Student: The target is the lysozyme inhibitor LprI-like N-terminal domain-containing protein from Chromobacterium.

Target sequence: MKRMLMLATLALPAVCGAGALDDCMRAEAQSPAVSVCLQQRLSKAEAELTRGENQAAAAMRELDQITGNRYRARLALSQSGRAFKTYLDKQCRWVASSYASGNGVDQARTACRVDLIEQRLSQLAAHAGN

Starting minibinder: QSQQDFAGLSEEEKEQRLQQLLQELEKKKGKEAAQKFKNAVQNNAPDDEVEKLLASFDGVPVDFLDELEEIYEALNQ

Co-folded model of the target and the binder:
Amino acid sequence: MKRMLMLATLALPAVCGAGALDDCMRAEAQSPAVSVCLQQRLSKAEAELTRGENQAAAAMRELDQITGNRYRARLALSQSGRAFKTYLDKQCRWVASSYASGNGVDQARTACRVDLIEQRLSQLAAHAGN
Amino acid sequence: QSQQDFAGLSEEEKEQRLQQLLQELEKKKGKEAAQKFKNAVQNNAPDDEVEKLLASFDGVPVDFLDELEEIYEALNQ
Repeated sequence: MKRMLMLATLALPAVCGAGALDDCMRAEAQSPAVSVCLQQRLSKAEAELTRGENQAAAAMRELDQITGNRYRARLALSQSGRAFKTYLDKQCRWVASSYASGNGVDQARTACRVDLIEQRLSQLAAHAGN
Repeated sequence: QSQQDFAGLSEEEKEQRLQQLLQELEKKKGKEAAQKFKNAVQNNAPDDEVEKLLASFDGVPVDFLDELEEIYEALNQ
């Protein structure tokens, strides 16, 4: 019975290797260079987050003017962003703590922040027009 | 618990709620923080300035920061 080719497809969980940590480890040979790579990615992501949030806020203010502020879109966006930043800090603290020891804790924390910020940017672009 | 407590309040009721929230903010972050928020509301500060001010209030519960932003919105509409 040769319906077994499904075993090869079960290896598809390789998606767990995608992310900023894996990208920087692939690009750099040594641990200190990985940390520099991650910090550069984080700085870029944080700057883009600020820009994306400002652009989304402007779009939501304009929507509120059109709707007479009936739905309070700007306020909802602001409160969503505050919740995201609280989640970001706590989630990445937990992820970093899963490394309990070793020099990878700060790398894991930074990579976690990059990954979550990039996901947030995708959501901002999808719903607020950037 | 955002949005629910300010709908339908009179201007006097909103002002009373602001004073209650300022007293709580003073207990949590001190007199300077409460005065900065009071000034932002009274001076009709831009919403991005208020967001930055609220973000500077370290250790304050998210729900309380949300209430501060809601009263700012309600009084500056």

All structures and binding changes here are computed predictions, unconfirmed by measurement.

The first design is D48E/E69K. Binder Asp48 grazes target Arg61, while Glu69, on helix 4, forms salt bridges with target Arg74 and Arg82, rests against Leu75 and hydrogen-bonds to Ser78. How does binding change?

Tutor: Predicted binding erodes sharply, and no reliable pose emerges. Lysine between two target arginines probably turns attraction into repulsion, though D48E may contribute.

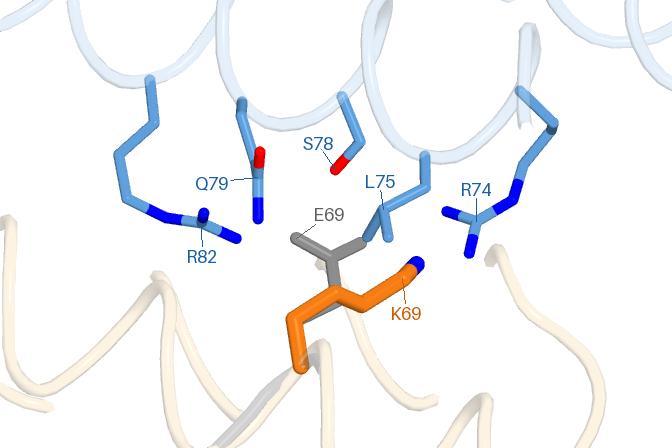
E69K overlaid near target Arg74 and Arg82, with the old side chain gray, the new one orange and target residues blue. These views use one predicted model apiece and draw its polar contacts as dashes; some don't hold up in repeat predictions, and the text doesn't count them.

Student: Binder Glu73, on helix 4, contacts target Asn69, Arg74 and Leu75; the terminal Gln77 brushes target Asn69 and Arg72. Is E73D/Q77W a stronger binder than the start?

Tutor: Yes, it is predicted stronger and becomes the reference, the design to beat. Asp73 keeps those partners and adds a salt bridge to target Arg72, as does binder Glu70, which loses its hydrogen bond to target Gln79. Trp77 lies against target Asp64, Gln65, Gly68 and Asn69. Both the charge pairing and the broad ring plausibly help.

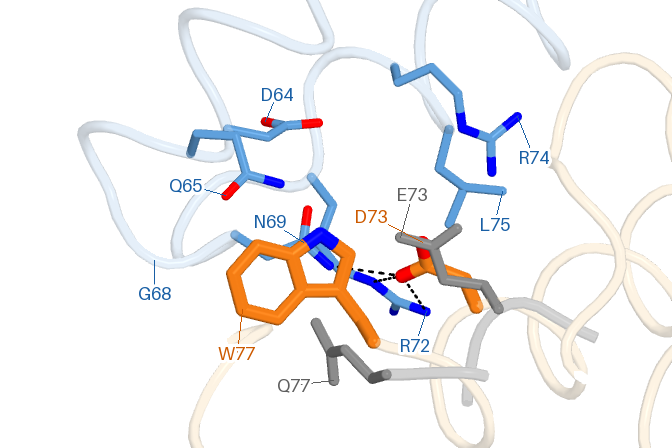
E73D/Q77W with target Asp64, Gln65, Gly68, Asn69 and Arg72.

Student: Binder Glu70 and Asp73 both pair with target Arg72. Does E70R/D73S bind better or worse than the reference?

Tutor: Far worse in the prediction, with no convincing placement. Removing two acids and adding a positive charge probably suits this arginine-rich surface poorly.

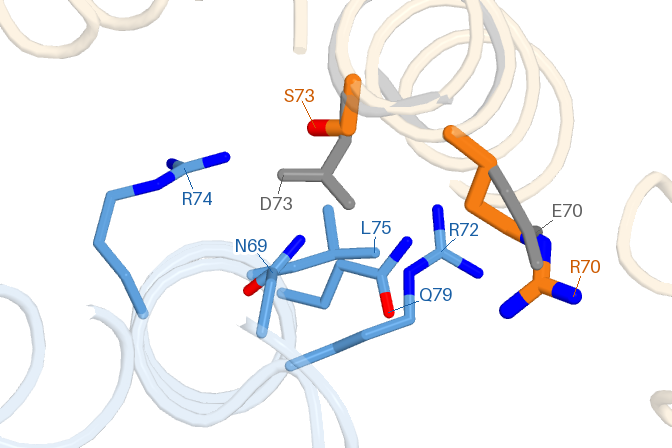
E70R/D73S superimposed beside target Arg72, Arg74 and Leu75.

Student: Binder Glu51, on helix 3, pairs with target Arg74, and Glu70 with target Arg72. Does E51V/E70D make a weaker binder?

Tutor: It is predicted stronger, in fact, and becomes the reference. Val51 only skims target Arg74 and Ser78, so the old salt bridge seems dispensable. Asp70 retains the salt bridge and backbone hydrogen bond to target Arg72 and adds packing against Leu75, while binder Ala7 settles against that arginine. The shorter acid may fit more snugly, but either substitution could be responsible.

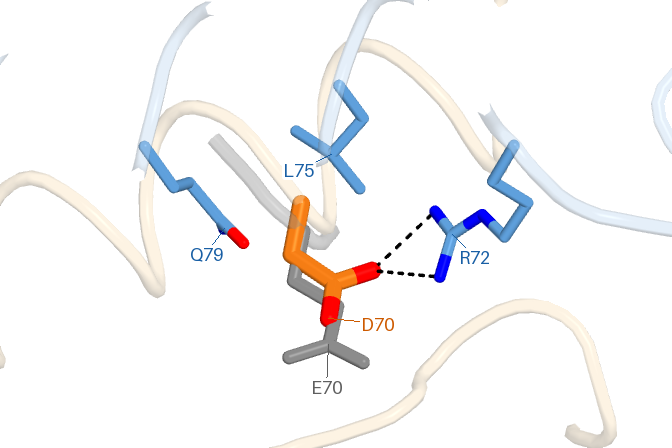
E70D with target Arg72, Leu75 and Gln79.

Student: A7K/D73T changes that loop alanine and the binder aspartate bridging target Arg72 and Arg74. Will the target be bound less tightly?

Tutor: Yes, much less tightly, by prediction, and the pose is uncertain. Lysine may repel target Arg72, while threonine lacks the charge for either salt bridge.

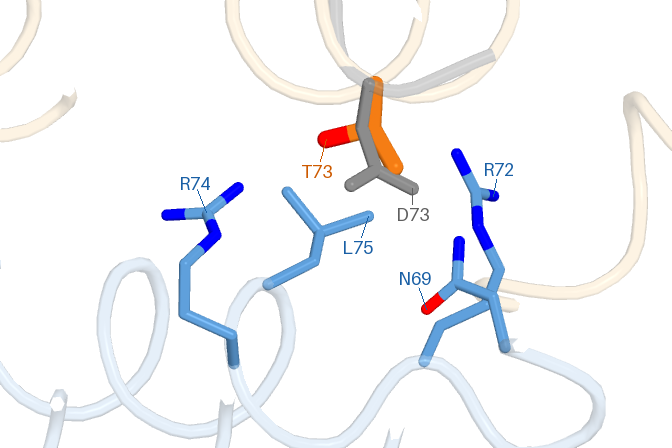
D73T overlaid near target Asn69, Arg72 and Arg74.

Student: Binder Phe6, in a loop, grazes target Arg72, and Val62, on helix 4, sits against target Arg82 and Thr86. What does F6D/V62Y do to binding?

Tutor: It severely erodes modelled binding, leaving no dependable pose. Tyrosine may be too bulky for the valine's place, and losing phenylalanine could unsettle the binder's loop.

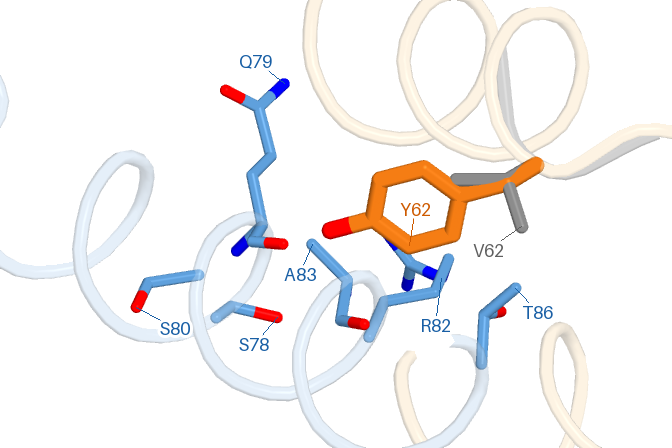
V62Y superimposed beside target Arg82, Ala83 and Thr86.

Student: V62Q/A74K replaces the same valine and binder Ala74, which lightly touches target Arg72. Is it stronger than the reference?

Tutor: No, it is predicted much weaker, without a settled placement. Glutamine may spoil a compact nonpolar contact, and lysine would bring positive charge near target Arg72.

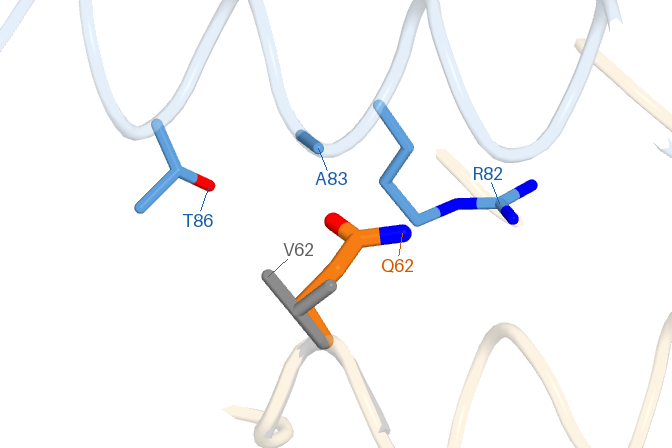
V62Q overlaid near target Arg82, Ala83 and Thr86.

Student: Binder Phe6 and Ala74 both just reach target Arg72. Is binding better or worse with F6W/A74V?

Tutor: Far worse, as computed. The binder shifts, and neither new residue holds a steady target contact. Binder Ala7 loses target Arg72, and Trp77 loses target Gln65. These peripheral positions may have little room for added bulk.

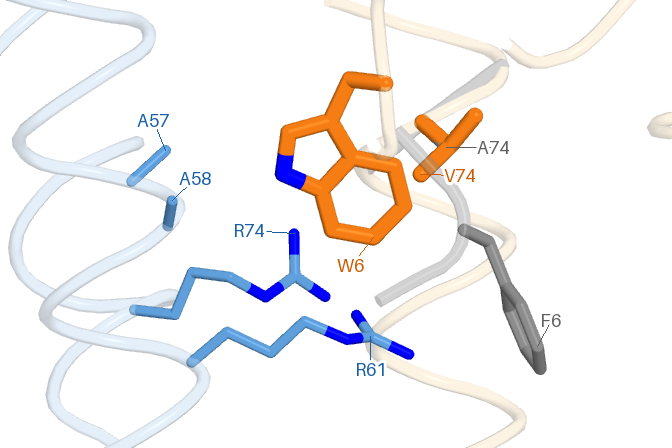
F6W/A74V with target Ala57, Ala58, Arg61 and Arg74.

Student: Binder Glu69 spans target Arg74 and Arg82, while binder Tyr72 brushes the first of them. Does E69D/Y72F weaken binding?

Tutor: Yes, predicted binding is far weaker, with no trustworthy pose. Aspartate keeps the charge but may not reach both arginines. The missing tyrosine hydroxyl could also matter.

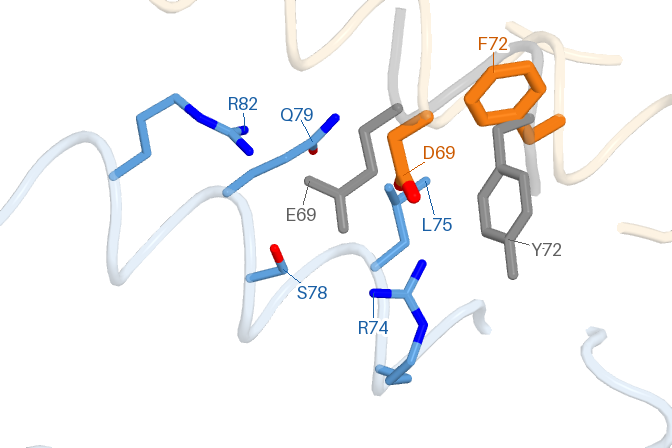
E69D/Y72F superimposed beside target Arg74, Ser78 and Arg82.

Student: Binder Asp70 contacts target Arg72 and Leu75, and Trp77 covers target Gln65, Gly68 and Asn69. Will D70E/W77N hold the target less tightly?

Tutor: Yes, less tightly in the prediction. Glu70 keeps the same contacts, but Asn77 merely grazes target Asn69, and binder Ala7 leaves target Arg72. Losing the ring's packing is the likelier cause.

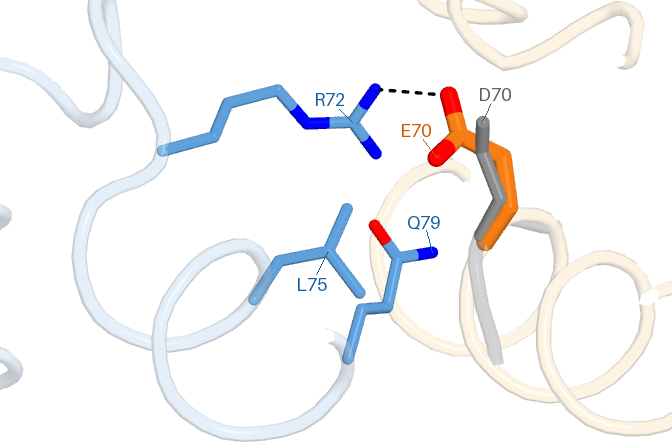
D70E with target Arg72, Leu75 and Gln79.

Student: E69A/A74E alters the binder's link to target Arg74 and Arg82 and its light touch on Arg72. How does binding respond?

Tutor: Computed binding falls steeply, and the placement is unresolved. Alanine cannot form Glu69's salt bridges, and an acid farther along the helix apparently does not compensate.

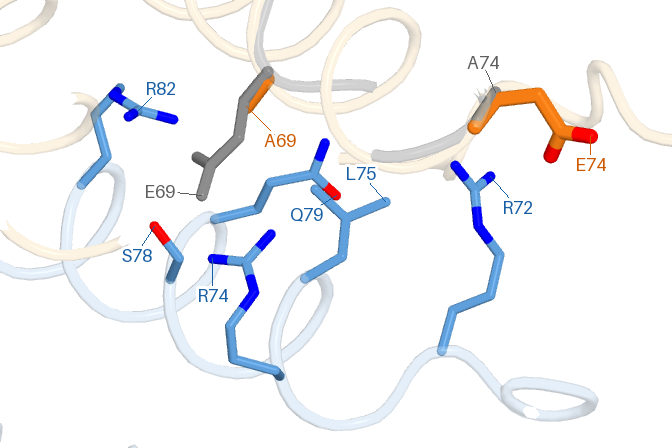
E69A/A74E overlaid near target Arg72, Arg74 and Arg82.

Student: Binder Asp66, on helix 4, contacts target Gln79 and pairs with Arg82; Asp73 pairs with target Arg72 and Arg74. Is D66S/D73E stronger?

Tutor: No, it is expected to be much weaker, with no reliable pose. The starting binder docks with Glu73, so I suspect the lost charge at position 66, though the pair does not isolate it.

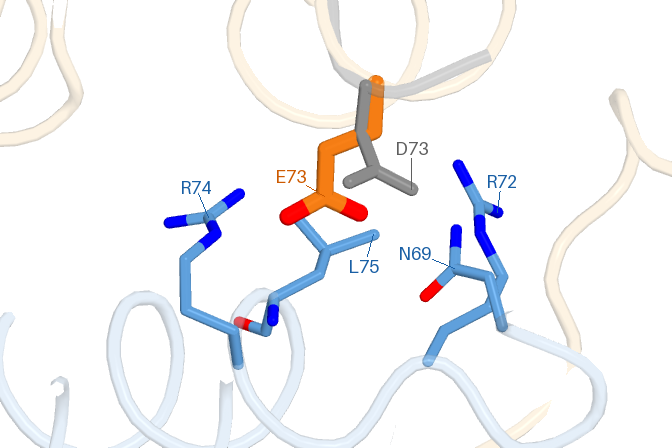
D73E superimposed beside target Asn69, Arg72 and Arg74.

Student: D70E/W77Q changes the binder's acid beside target Arg72 and its ring over target Gln65, Gly68 and Asn69. Better or worse?

Tutor: Worse, by prediction. Glu70 preserves its partners, Gln77 hardly reaches target Asn69, and binder Ala7 again loses its packing. Like asparagine, glutamine seems a poor replacement for a broad aromatic face.

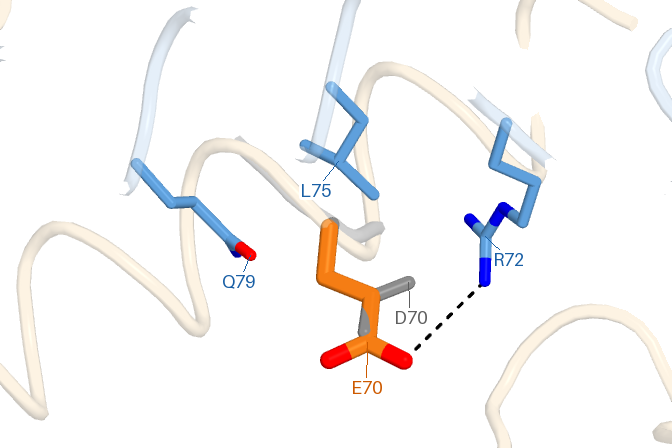
D70E beside target Arg72, Leu75 and Gln79.

Student: Binder Leu65, on helix 4, leans on target Arg82, which also pairs with binder Glu69. Is L65I/E69R a weaker binder?

Tutor: Yes, far weaker as modelled, with no clear docking position. Arginine, like lysine earlier, probably repels the target's arginines. Any effect of isoleucine's different branching cannot be separated.

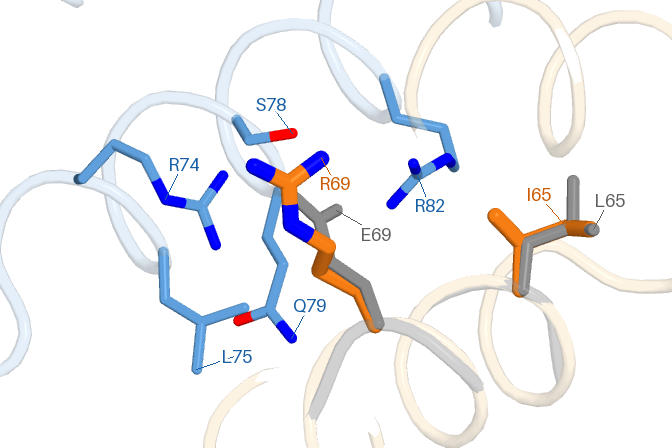
L65I/E69R overlaid near target Arg74, Ser78 and Arg82.

Student: Binder Glu69 and Asp73 together engage target Arg72, Arg74 and Arg82. Will E69D/D73N loosen binding?

Tutor: Yes, the predicted loss is large, and the pose is doubtful. Shortening one acid and neutralizing the other probably disrupts that network of salt bridges.

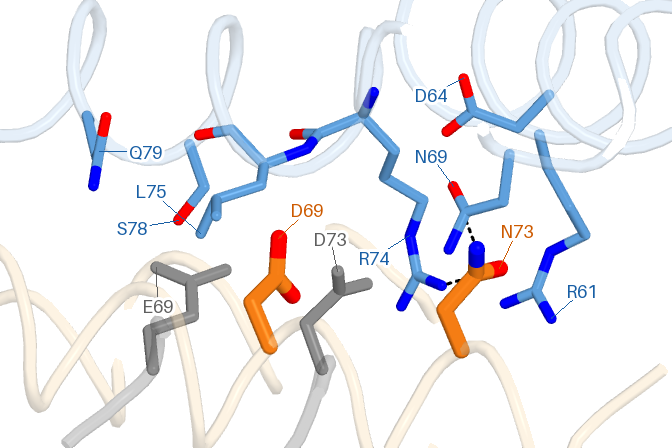
E69D/D73N with target Asn69, Arg74, Leu75 and Ser78.

Student: Binder Asp5, in a loop, forms a salt bridge with target Arg72, as Asp73 does. How does D5N/D73E change binding?

Tutor: It greatly erodes predicted binding. The pose moves, Asn5 has no lasting target contact, and Glu73 touches target Arg72 and Leu75 without salt bridges. Binder Asp47 trades target Arg61 for Arg72 and approaches the like-charged Asp64. Asp5's charge may help hold the binder in position.

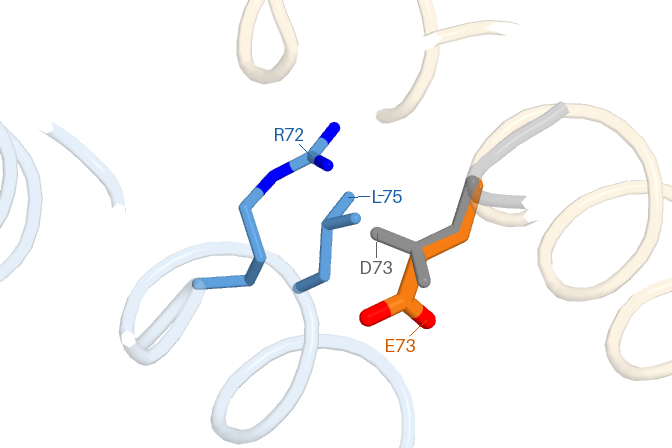
D73E with target Arg72 and Leu75.

Student: Binder Leu65 rests on target Arg82, and Trp77 on target Gln65, Gly68 and Asn69. Does L65D/W77M bind better or worse?

Tutor: Much worse in the prediction, with no credible placement. Aspartate could attract the arginine but probably sacrifices leucine's packing, and flexible methionine lacks tryptophan's flat surface.

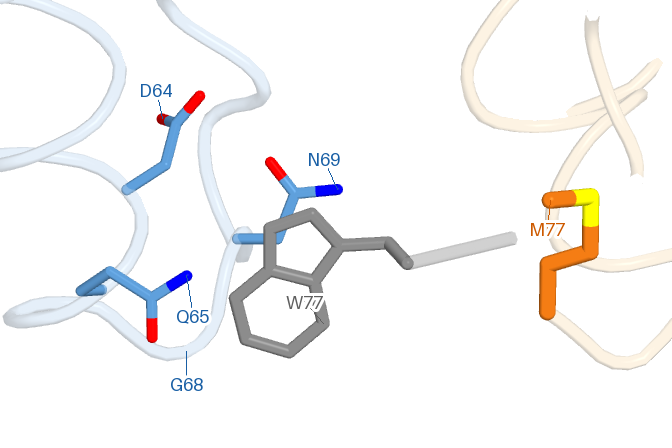
W77M superimposed beside target Gln65, Gly68 and Asn69.

Student: Binder Val51 skims target Arg74 and Ser78, while Asp73 contacts target Asn69, Arg72, Arg74 and Leu75. Is V51T/D73E stronger?

Tutor: No, it is predicted about equivalent, so the reference stays. Thr51 remains marginal. Glu73 keeps target Asn69 and Arg72, loses Arg74 and Leu75, and nears the negative Asp64, against which binder Trp77 now packs. That gain might offset the losses, though the contacts do not fully explain the tie. Glutamate seems tolerable here, which points toward D66S and D5N in the earlier pairs.

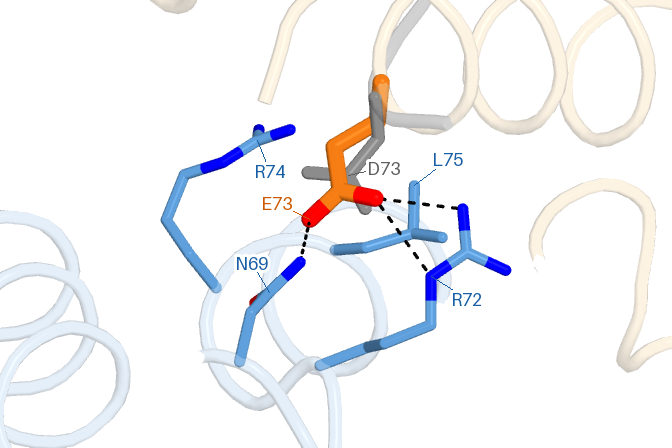
D73E with target Asn69, Arg72, Arg74 and Leu75.

Student: Which design is best overall?

Tutor: The one carrying E51V/E70D/E73D/Q77W. It is predicted to bind far better than the start, with a confidently modelled interface.

Final sequence: QSQQDFAGLSEEEKEQRLQQLLQELEKKKGKEAAQKFKNAVQNNAPDDEVVKLLASFDGVPVDFLDELEDIYDALNW

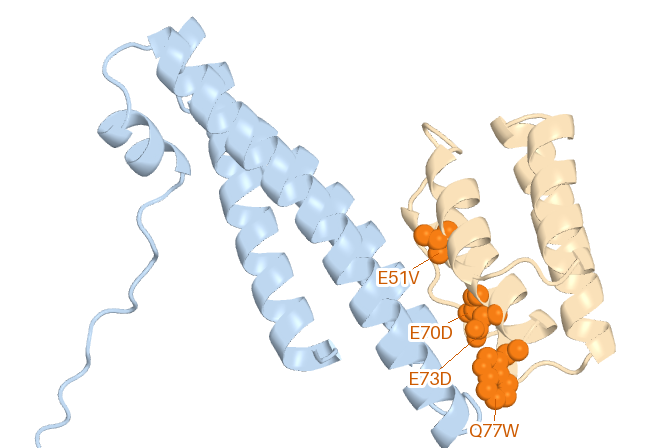
The whole final complex, with the target pale blue, the binder pale orange and side chains that differ from the start as orange spheres.

Student: What does this target want from a binder?

Tutor: The predictions favor acids along helix 4 facing target Arg72, Arg74 and Arg82: Asp66, Glu69, Asp70 and Asp73, with glutamate also tolerable at 73. Every design replacing Glu69 fares far worse, even with aspartate, suggesting that reach matters alongside charge. Binder Asp5 adds a salt bridge to target Arg72, and Asp47 pairs with target Arg61 and Arg74.

Around those charges, they favor packing from the binder's small Ala7, compact Val62, nonpolar Leu65 and aromatic Trp77, while position 51 needs no acid. They disfavor positive charges near the target's arginines, neutralizing the key acids, enlarging binder positions 62 or 74, and replacing Phe6 or Trp77. Because the substitutions come in pairs, each single-position preference remains an inference.